The target is a PB1 domain-containing protein from Lamiales.

Target sequence: MERHNSNLNNGNKVKLLCSYGGKILSRPTDHQLTYVGGDTKILAVDRTVKFSEIAAKLNSLCNRNDSSEISLKYQLPGEDLDALVSLIDDDDVEHMMVEYERMQRISTKPTRLRIFIFDISGPPLRR

Starting minibinder: SDEEIEEEFRAVKRALYERYGGNPEKVISVFDRILRELRRFRRYGPESRRRIRLLLLARLAKELQ

The predicted pose of the binder on its target:
Amino acid sequence: MERHNSNLNNGNKVKLLCSYGGKILSRPTDHQLTYVGGDTKILAVDRTVKFSEIAAKLNSLCNRNDSSEISLKYQLPGEDLDALVSLIDDDDVEHMMVEYERMQRISTKPTRLRIFIFDISGPPLRR
Amino acid sequence: SDEEIEEEFRAVKRALYERYGGNPEKVISVFDRILRELRRFRRYGPESRRRIRLLLLARLAKELQ
């Protein structure tokens, strides 16, 4: 008798807020970090998604610079912008999902992971 | 004393911002390093992890001086 055959596929989907094209700046007065500019879109992925799948979907989302390298970082719900964690492999994705699920169990409100997509190719040549 | 731990964490964090606040990438990289290191203590309770987080940040802040 299986007790967990009610594990719904809908419960395996995770919605990610994906922010790209902006910059993280510090305010001069209190050093608070802010994310300025850019766009944010929602991406739904399986709970078991692998890093290569997330990276591919995020590249497609952001009108990328082709093969330009991107840097991915995630923010757990309720954390400040200084508490960003790199995503570089499947182990990182698993840790992110485990922490997110732990936070969901505590919260009665919708909580969202936020992934920031940074372009390693550098700033515009304007300065 | 969870409150004391959080207060001290904010104080060390403020000191880091004073030193590197003009370079957000450095501040973020410090916390990235600490939060990844904290994964080794995932079986600990929230209070213990907050204490370990403070110790890691304080140690790194000393190394940067």

All structures and binding effects here are computed estimates that still need checking at the bench.

Tyr17Arg + Asp32Glu is predicted to reduce affinity sharply, and no reliable complex emerges. In the incumbent, so far the starting design, Tyr17 in helix 1 lies against target His31 and hydrogen-bonds to target Asp82. Asp32 in helix 2 forms a salt bridge with target Lys73 and hydrogen-bonds to target Ser86. Arginine removes the aromatic ring and glutamate lengthens the acid, so either could disturb the fit.

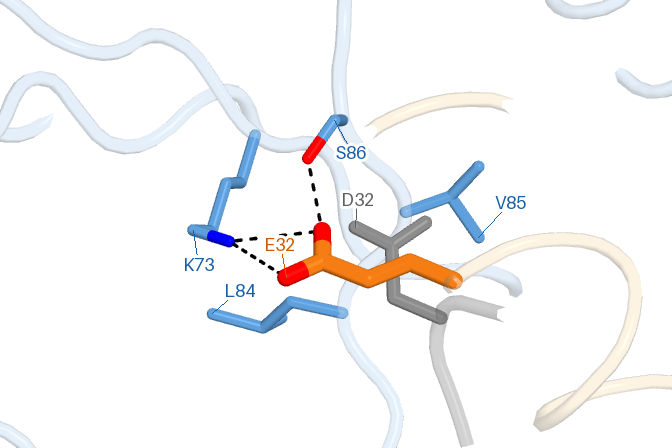
Asp32Glu near target Lys73, Val85 and Ser86, with the old side chain gray, the new one orange and target residues blue. Dashes in these pictures mark polar contacts in a single prediction; the discussion ignores those that don't recur across predictions.

The Phe31Gly + Leu35Ile candidate is predicted to bind less tightly than the incumbent. In helix 2, Ile35 keeps leucine's contacts with target Ala83 and Val85, but Gly31 has no side chain to replace the ring that rested on target Asp82. The binder's Tyr17 also stops packing there. Lost packing and glycine's poor helix propensity are plausible causes.

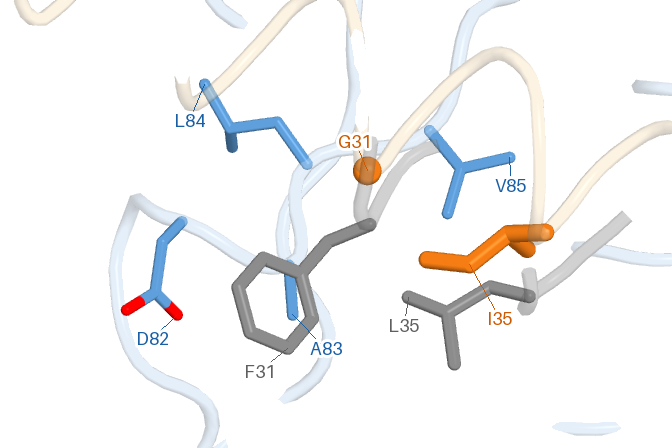
Phe31Gly and Leu35Ile beside target Asp82, Ala83, Leu84 and Val85.

Next to consider is Leu35Ile + Arg42Phe, which impairs predicted binding. Ile35 retains target Val85 but loses Ala83, while loop residue 42 gives up a glancing contact with target Arg102. New contacts, including a salt bridge from binder Arg49 to target Glu79, apparently don't compensate.

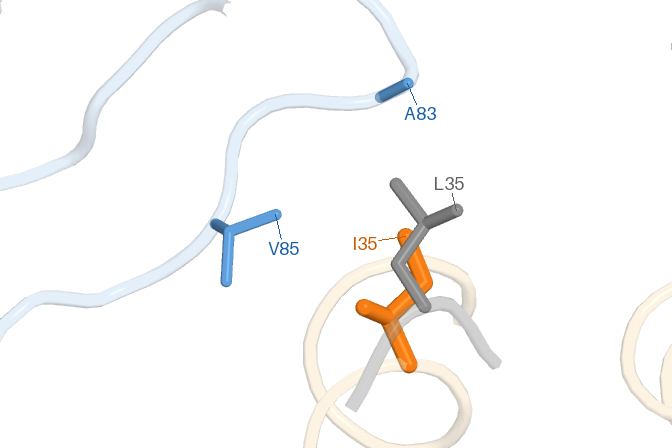
Leu35Ile beside target Ala83 and Val85.

When Arg36Glu + Arg49Glu is modeled, the complex is heavily destabilized, with no dependable placement. Arg36 in helix 2 normally pairs with target Asp92 and hydrogen-bonds to the backbone of target Ser86. Glutamate there would face another acid, which probably outweighs any relief from removing the positive charge of Arg49, in helix 3, near target Arg102.

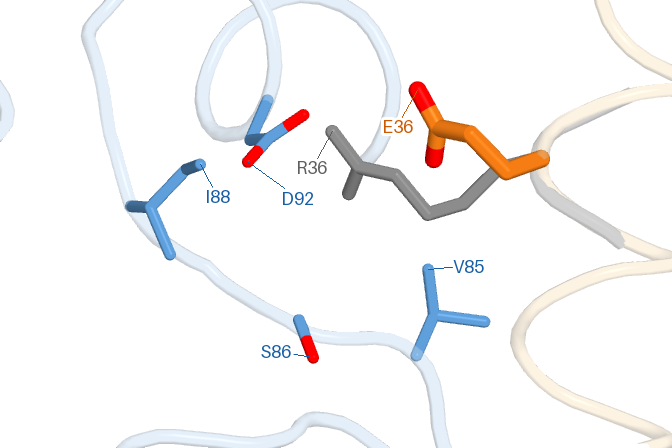
Arg36Glu overlaid on the incumbent's pose, near target Ser86 and Asp92.

Lys13Glu + Tyr17Phe is a strongly affinity-reducing change in the prediction, leaving the binding mode unresolved. Lys13 in helix 1 forms salt bridges with target Asp80 and Asp82, so glutamate would turn attraction into repulsion. Phenylalanine also removes the hydroxyl that Tyr17 offers the same Asp82.

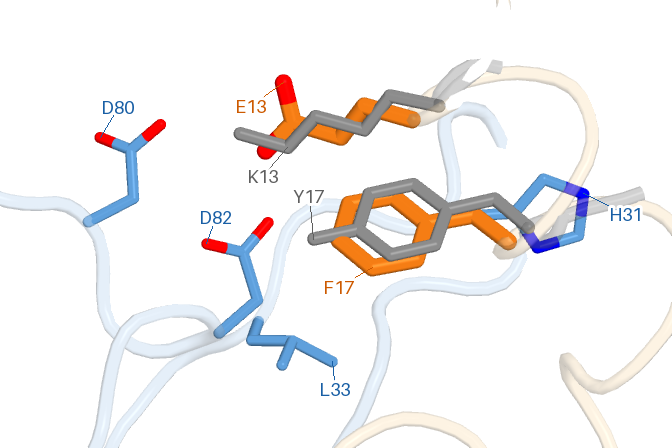
Lys13Glu and Tyr17Phe overlaid on the incumbent's pose, near target His31, Asp80 and Asp82.

Lys13Glu + Gly22Gln is expected to bind far less tightly than the incumbent, again without a credible complex. Loop residue Gly22 only grazes target Ser26, though glutamine could restrict the turn. The repeated charge reversal beside the target's aspartates is the stronger suspect.

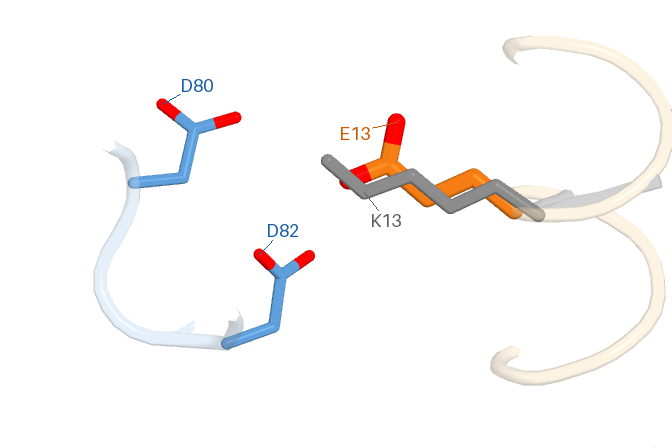
Lys13Glu overlaid on the incumbent's pose, beside target Asp80 and Asp82.

Phe31Arg + Arg42Gly merits a look for its predicted weakening of binding. Arg31 settles against target Ala83 instead of pairing with Asp82, and Gly42 makes no lasting contact. Meanwhile binder Tyr17 loses its hold on target Asp82, and binder Leu35 leaves target Ala83. The Phe31 ring may help organize its neighbors, a job that a positive charge doesn't seem to take over.

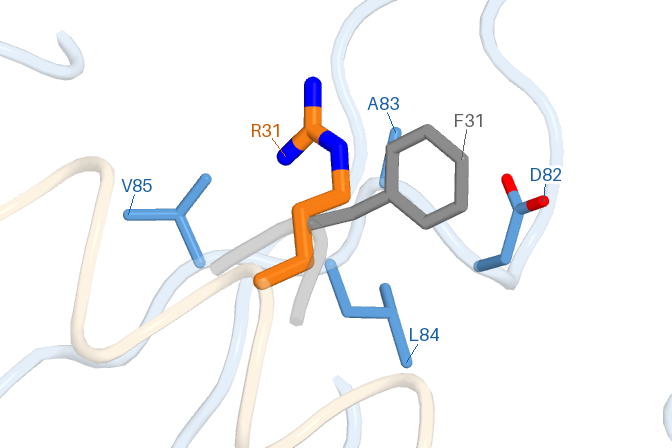
Phe31Arg beside target Asp82, Ala83, Leu84 and Val85.

Modeling Lys13Glu + Asp32Glu destabilizes the complex severely, and the binder finds no convincing position. Glu32 preserves the charge that suits target Lys73, whereas Glu13 opposes target Asp80 and Asp82. Chemistry points to position 13, although this pair cannot separate the effects.

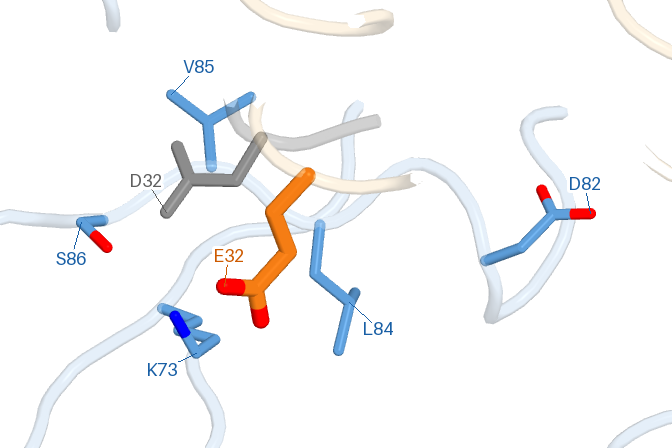
Asp32Glu overlaid on the incumbent's pose, near target Lys73, Val85 and Ser86.

Lys13Gln + Glu18Gln lowers predicted affinity greatly and yields no trustworthy structure. Glu18 in helix 1 only brushes target His31, while Gln13 cannot make lysine's salt bridges. This suggests that simply losing the positive charge is costly, even without added repulsion.

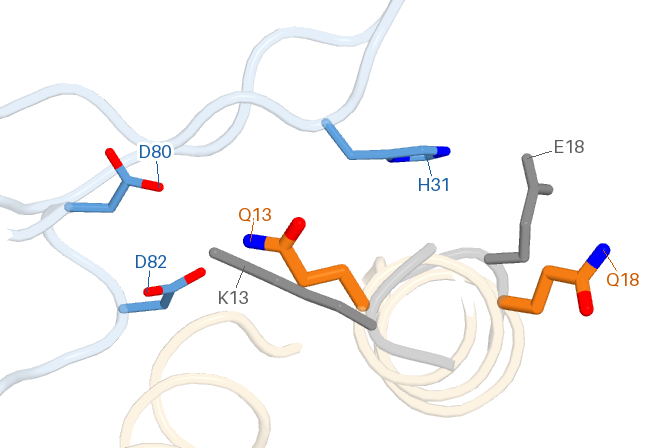
Lys13Gln and Glu18Gln overlaid on the incumbent's pose, near target His31, Asp80 and Asp82.

The Tyr17Phe + Arg49Ser candidate is expected to bind more weakly than the incumbent. Phe17 nestles among target Ser26, His31 and Leu33, but no longer touches Asp82. Ser49 removes a like charge near target Arg102 without adding a steady contact. The missing tyrosine hydroxyl is a reasonable explanation, though Arg49 may also contribute something useful.

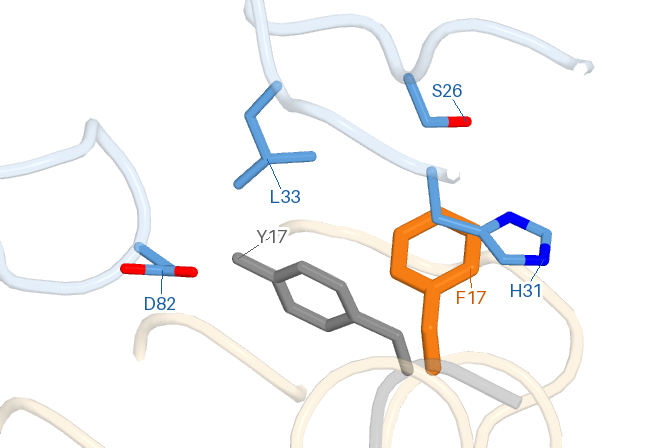
Tyr17Phe among target Ser26, His31, Leu33 and Asp82.

Then there is Tyr17Arg + Arg59Leu, which badly impairs predicted binding and leaves the docking uncertain. Arg59 in helix 3 has no stable target contact to lose, so suspicion falls on position 17. Arginine could in principle pair with target Asp82, but it may be a poor substitute for a ring lying against target His31.

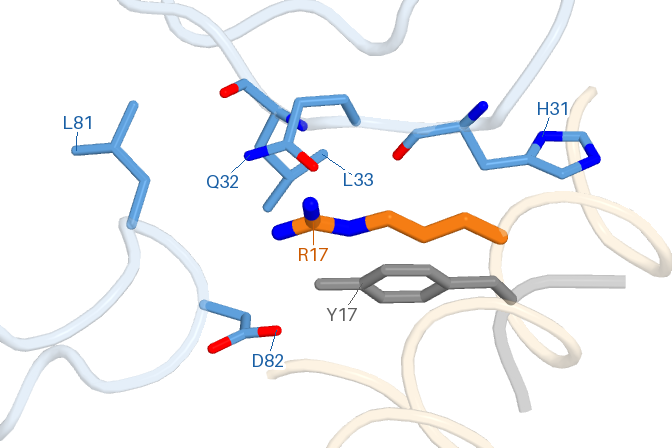
Tyr17Arg overlaid on the incumbent's pose, near target His31, Leu33 and Asp82.

With Asp32Ser + Leu35Tyr modeled, the complex is about as stable as before, and the incumbent stays. The binder shifts, letting Ser32 hydrogen-bond to target Lys73 and Ser86 and make a backbone-to-backbone bond with Ser86. Tyr35 keeps target Ala83 but loses Val85, and binder Lys13 loses target Asp80. The new hydrogen bonds and packing may offset the lost salt bridges.

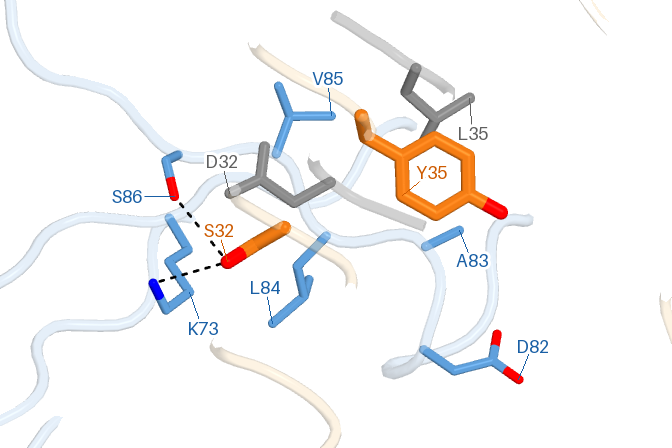
Asp32Ser and Leu35Tyr beside target Lys73, Ala83, Val85 and Ser86.

Arg36Tyr + Arg49Asp is predicted to be affinity-reducing. Asp49 gains a salt bridge to target Arg102, but Tyr36 abandons target Ser86 and Asp92 and leans on target Arg126 instead. Arginine's interactions at position 36 appear to be worth more than the new pairing.

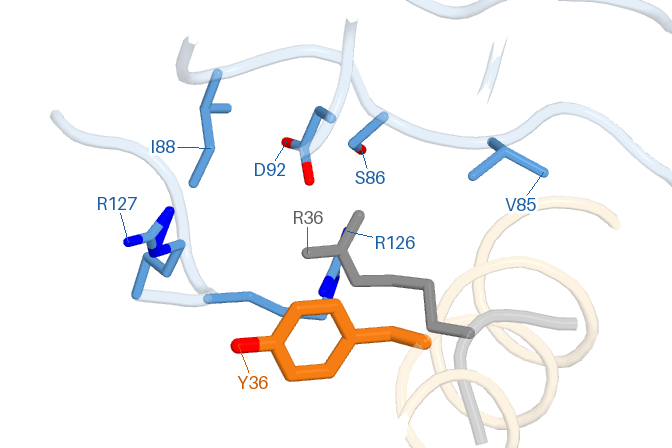
Arg36Tyr with target Ser86, Asp92 and Arg126.

Glu18Arg + Leu35Ile is expected to bind about as well as the incumbent and doesn't replace it. Arg18 has no lasting target contact, and Ile35 moves from target Ala83 and Val85 to Lys73, Asp82 and Leu84. Because the binder docks differently, this tie says little about isoleucine in the original site.

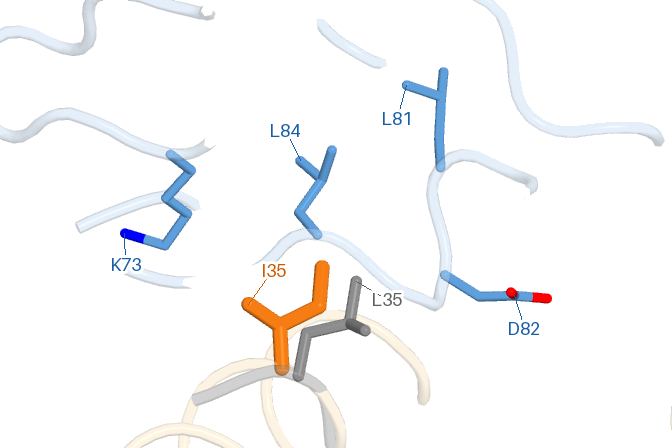
Leu35Ile near target Lys73, Asp82 and Leu84, with the old binder overlaid on the new pose.

Lys13Asn + Asp32Ile is worth examining for a large predicted loss of binding, with no well-defined complex. Asn13 lacks the charge for target Asp80 and Asp82, and the Ile32 side chain cannot hydrogen-bond to target Lys73 or Ser86. Polar anchors on separate helices disappear together, so neither can be blamed alone.

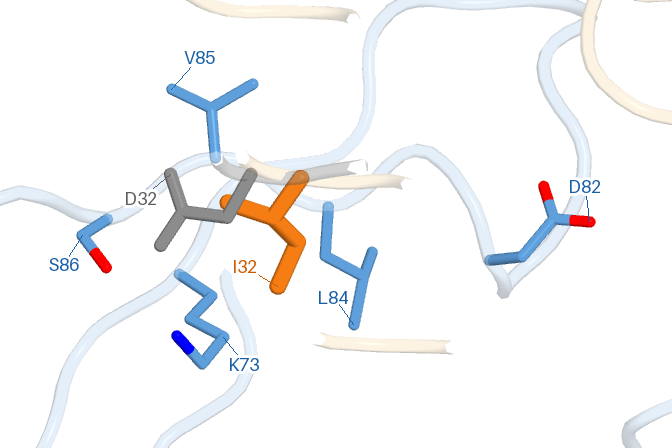
Asp32Ile overlaid on the incumbent's pose, near target Lys73, Val85 and Ser86.

When Asn23Asp + Val27Ile is modeled, the complex is stabilized, and this candidate becomes the incumbent. Loop residue 23 stays clear of the target, and Ile27 in helix 2 only skims target Asp82, as valine did. Binder Tyr17 gains contact with target Leu33, while binder Pro24 loses target Ile24. These contacts don't explain the gain well. Aspartate might cap the start of helix 2, or isoleucine might fill space better.

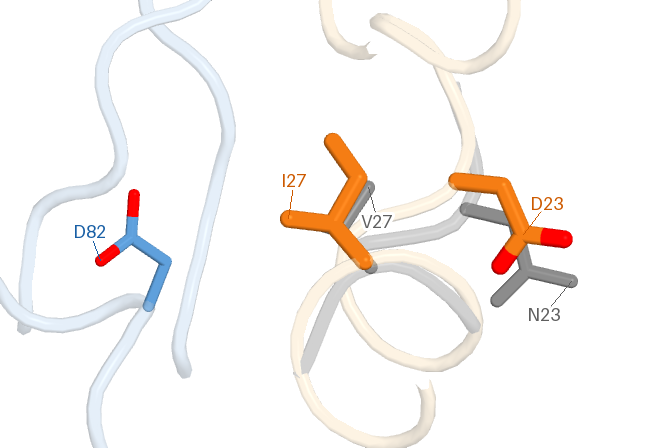
Asn23Asp and Val27Ile, shown with target Asp82.

Added to that incumbent, Gly21Asn + Asp32Glu enhances predicted affinity and is carried forward too. Asn21 loses glycine's backbone hydrogen bonds to target Ser26 and His31, but binder Gly22 takes over the one to Ser26. Glu32 preserves the interactions with target Lys73, Val85 and Ser86. Binder Pro24 regains target Ile24, and binder Arg36 now touches target Val85. The gain may come from this snugger seating, with credit belonging to the pair. Glu32 is evidently tolerated here, which suggests that Arg17 and Glu13 drove its earlier losses.

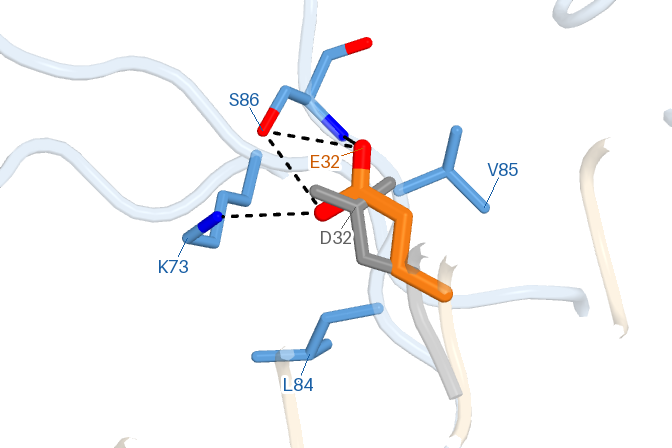
Asp32Glu beside target Lys73, Leu84, Val85 and Ser86.

Tyr17Arg + Phe31Arg is predicted to bind much less tightly than the new incumbent, and its placement is unreliable. Tyr17 has been resting on target His31, Gln32 and Asp82, with Phe31 also against Asp82. Removing both rings fits the earlier hints that this site needs aromatic shape despite its negative charge.

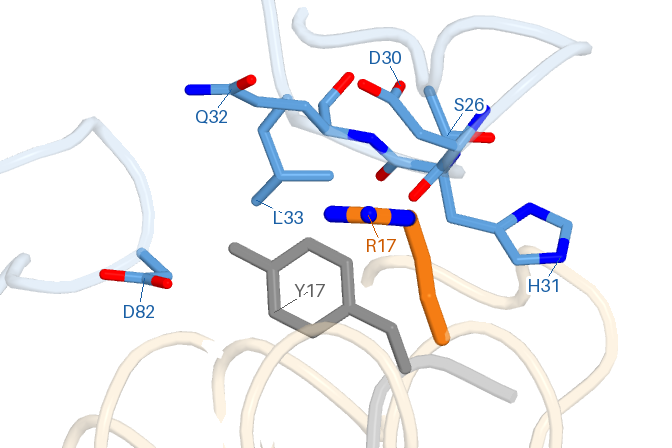
Tyr17Arg overlaid on the incumbent's pose, near target His31, Gln32 and Asp82.

Val12Ala + Ser29Ala also deserves a look, as it weakens predicted binding. Neither position, in helices 1 and 2 respectively, holds a steady target contact before or after, so the interface offers no explanation. An effect on the binder's own fold is possible.

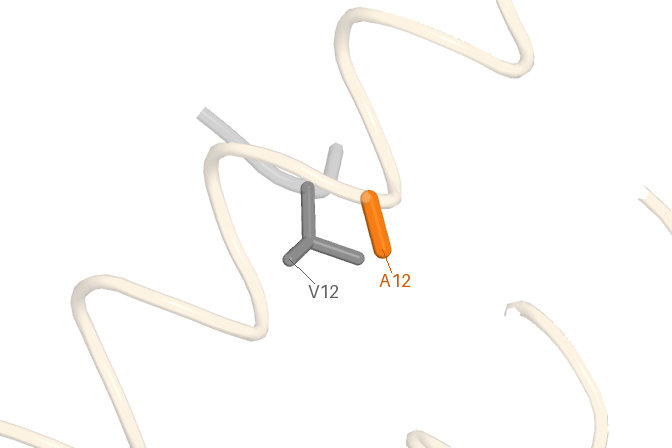
Val12Ala, with no target residue close enough to draw.

The best design overall is the starting sequence with Gly21Asn + Asn23Asp + Val27Ile + Asp32Glu. It is predicted to bind far better than the start, with a confidently modeled interface.

Final sequence: SDEEIEEEFRAVKRALYERYNGDPEKIISVFERILRELRRFRRYGPESRRRIRLLLLARLAKELQ

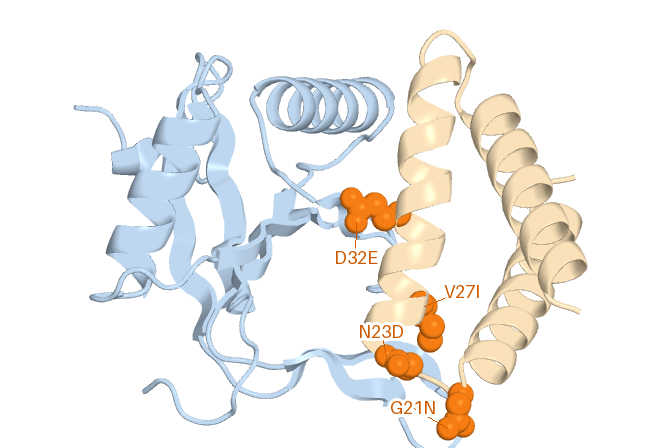
The final complex, with the target pale blue, the binder pale orange and side chains that differ from the start as orange spheres.

For this target, the predictions favor a binder with lysine at 13 facing target Asp80 and Asp82, supported by the ring and hydroxyl of Tyr17 and the ring of Phe31. Binder Pro24, Ile27 and Ile28 cover the hydrophobic patch around target Leu33, and Leu35 suits target Leu76, Ala83 and Val85. Position 32 favors a polar partner for target Lys73 and Ser86, with glutamate in the best design and serine workable in a shifted pose. Binder Arg36 and Arg39 pair with target Asp92, while Arg49 reaches target Glu99, and Arg50 and Arg53 reach target Glu79. Asn21 and Asp23 are worth keeping with the mutations they accompanied.

The predictions argue against removing the positive charge at 13 or 36, replacing the rings at 17 or 31, and assuming that residues away from the interface are free to change. Since every candidate carries paired mutations, these preferences for individual positions remain inferences.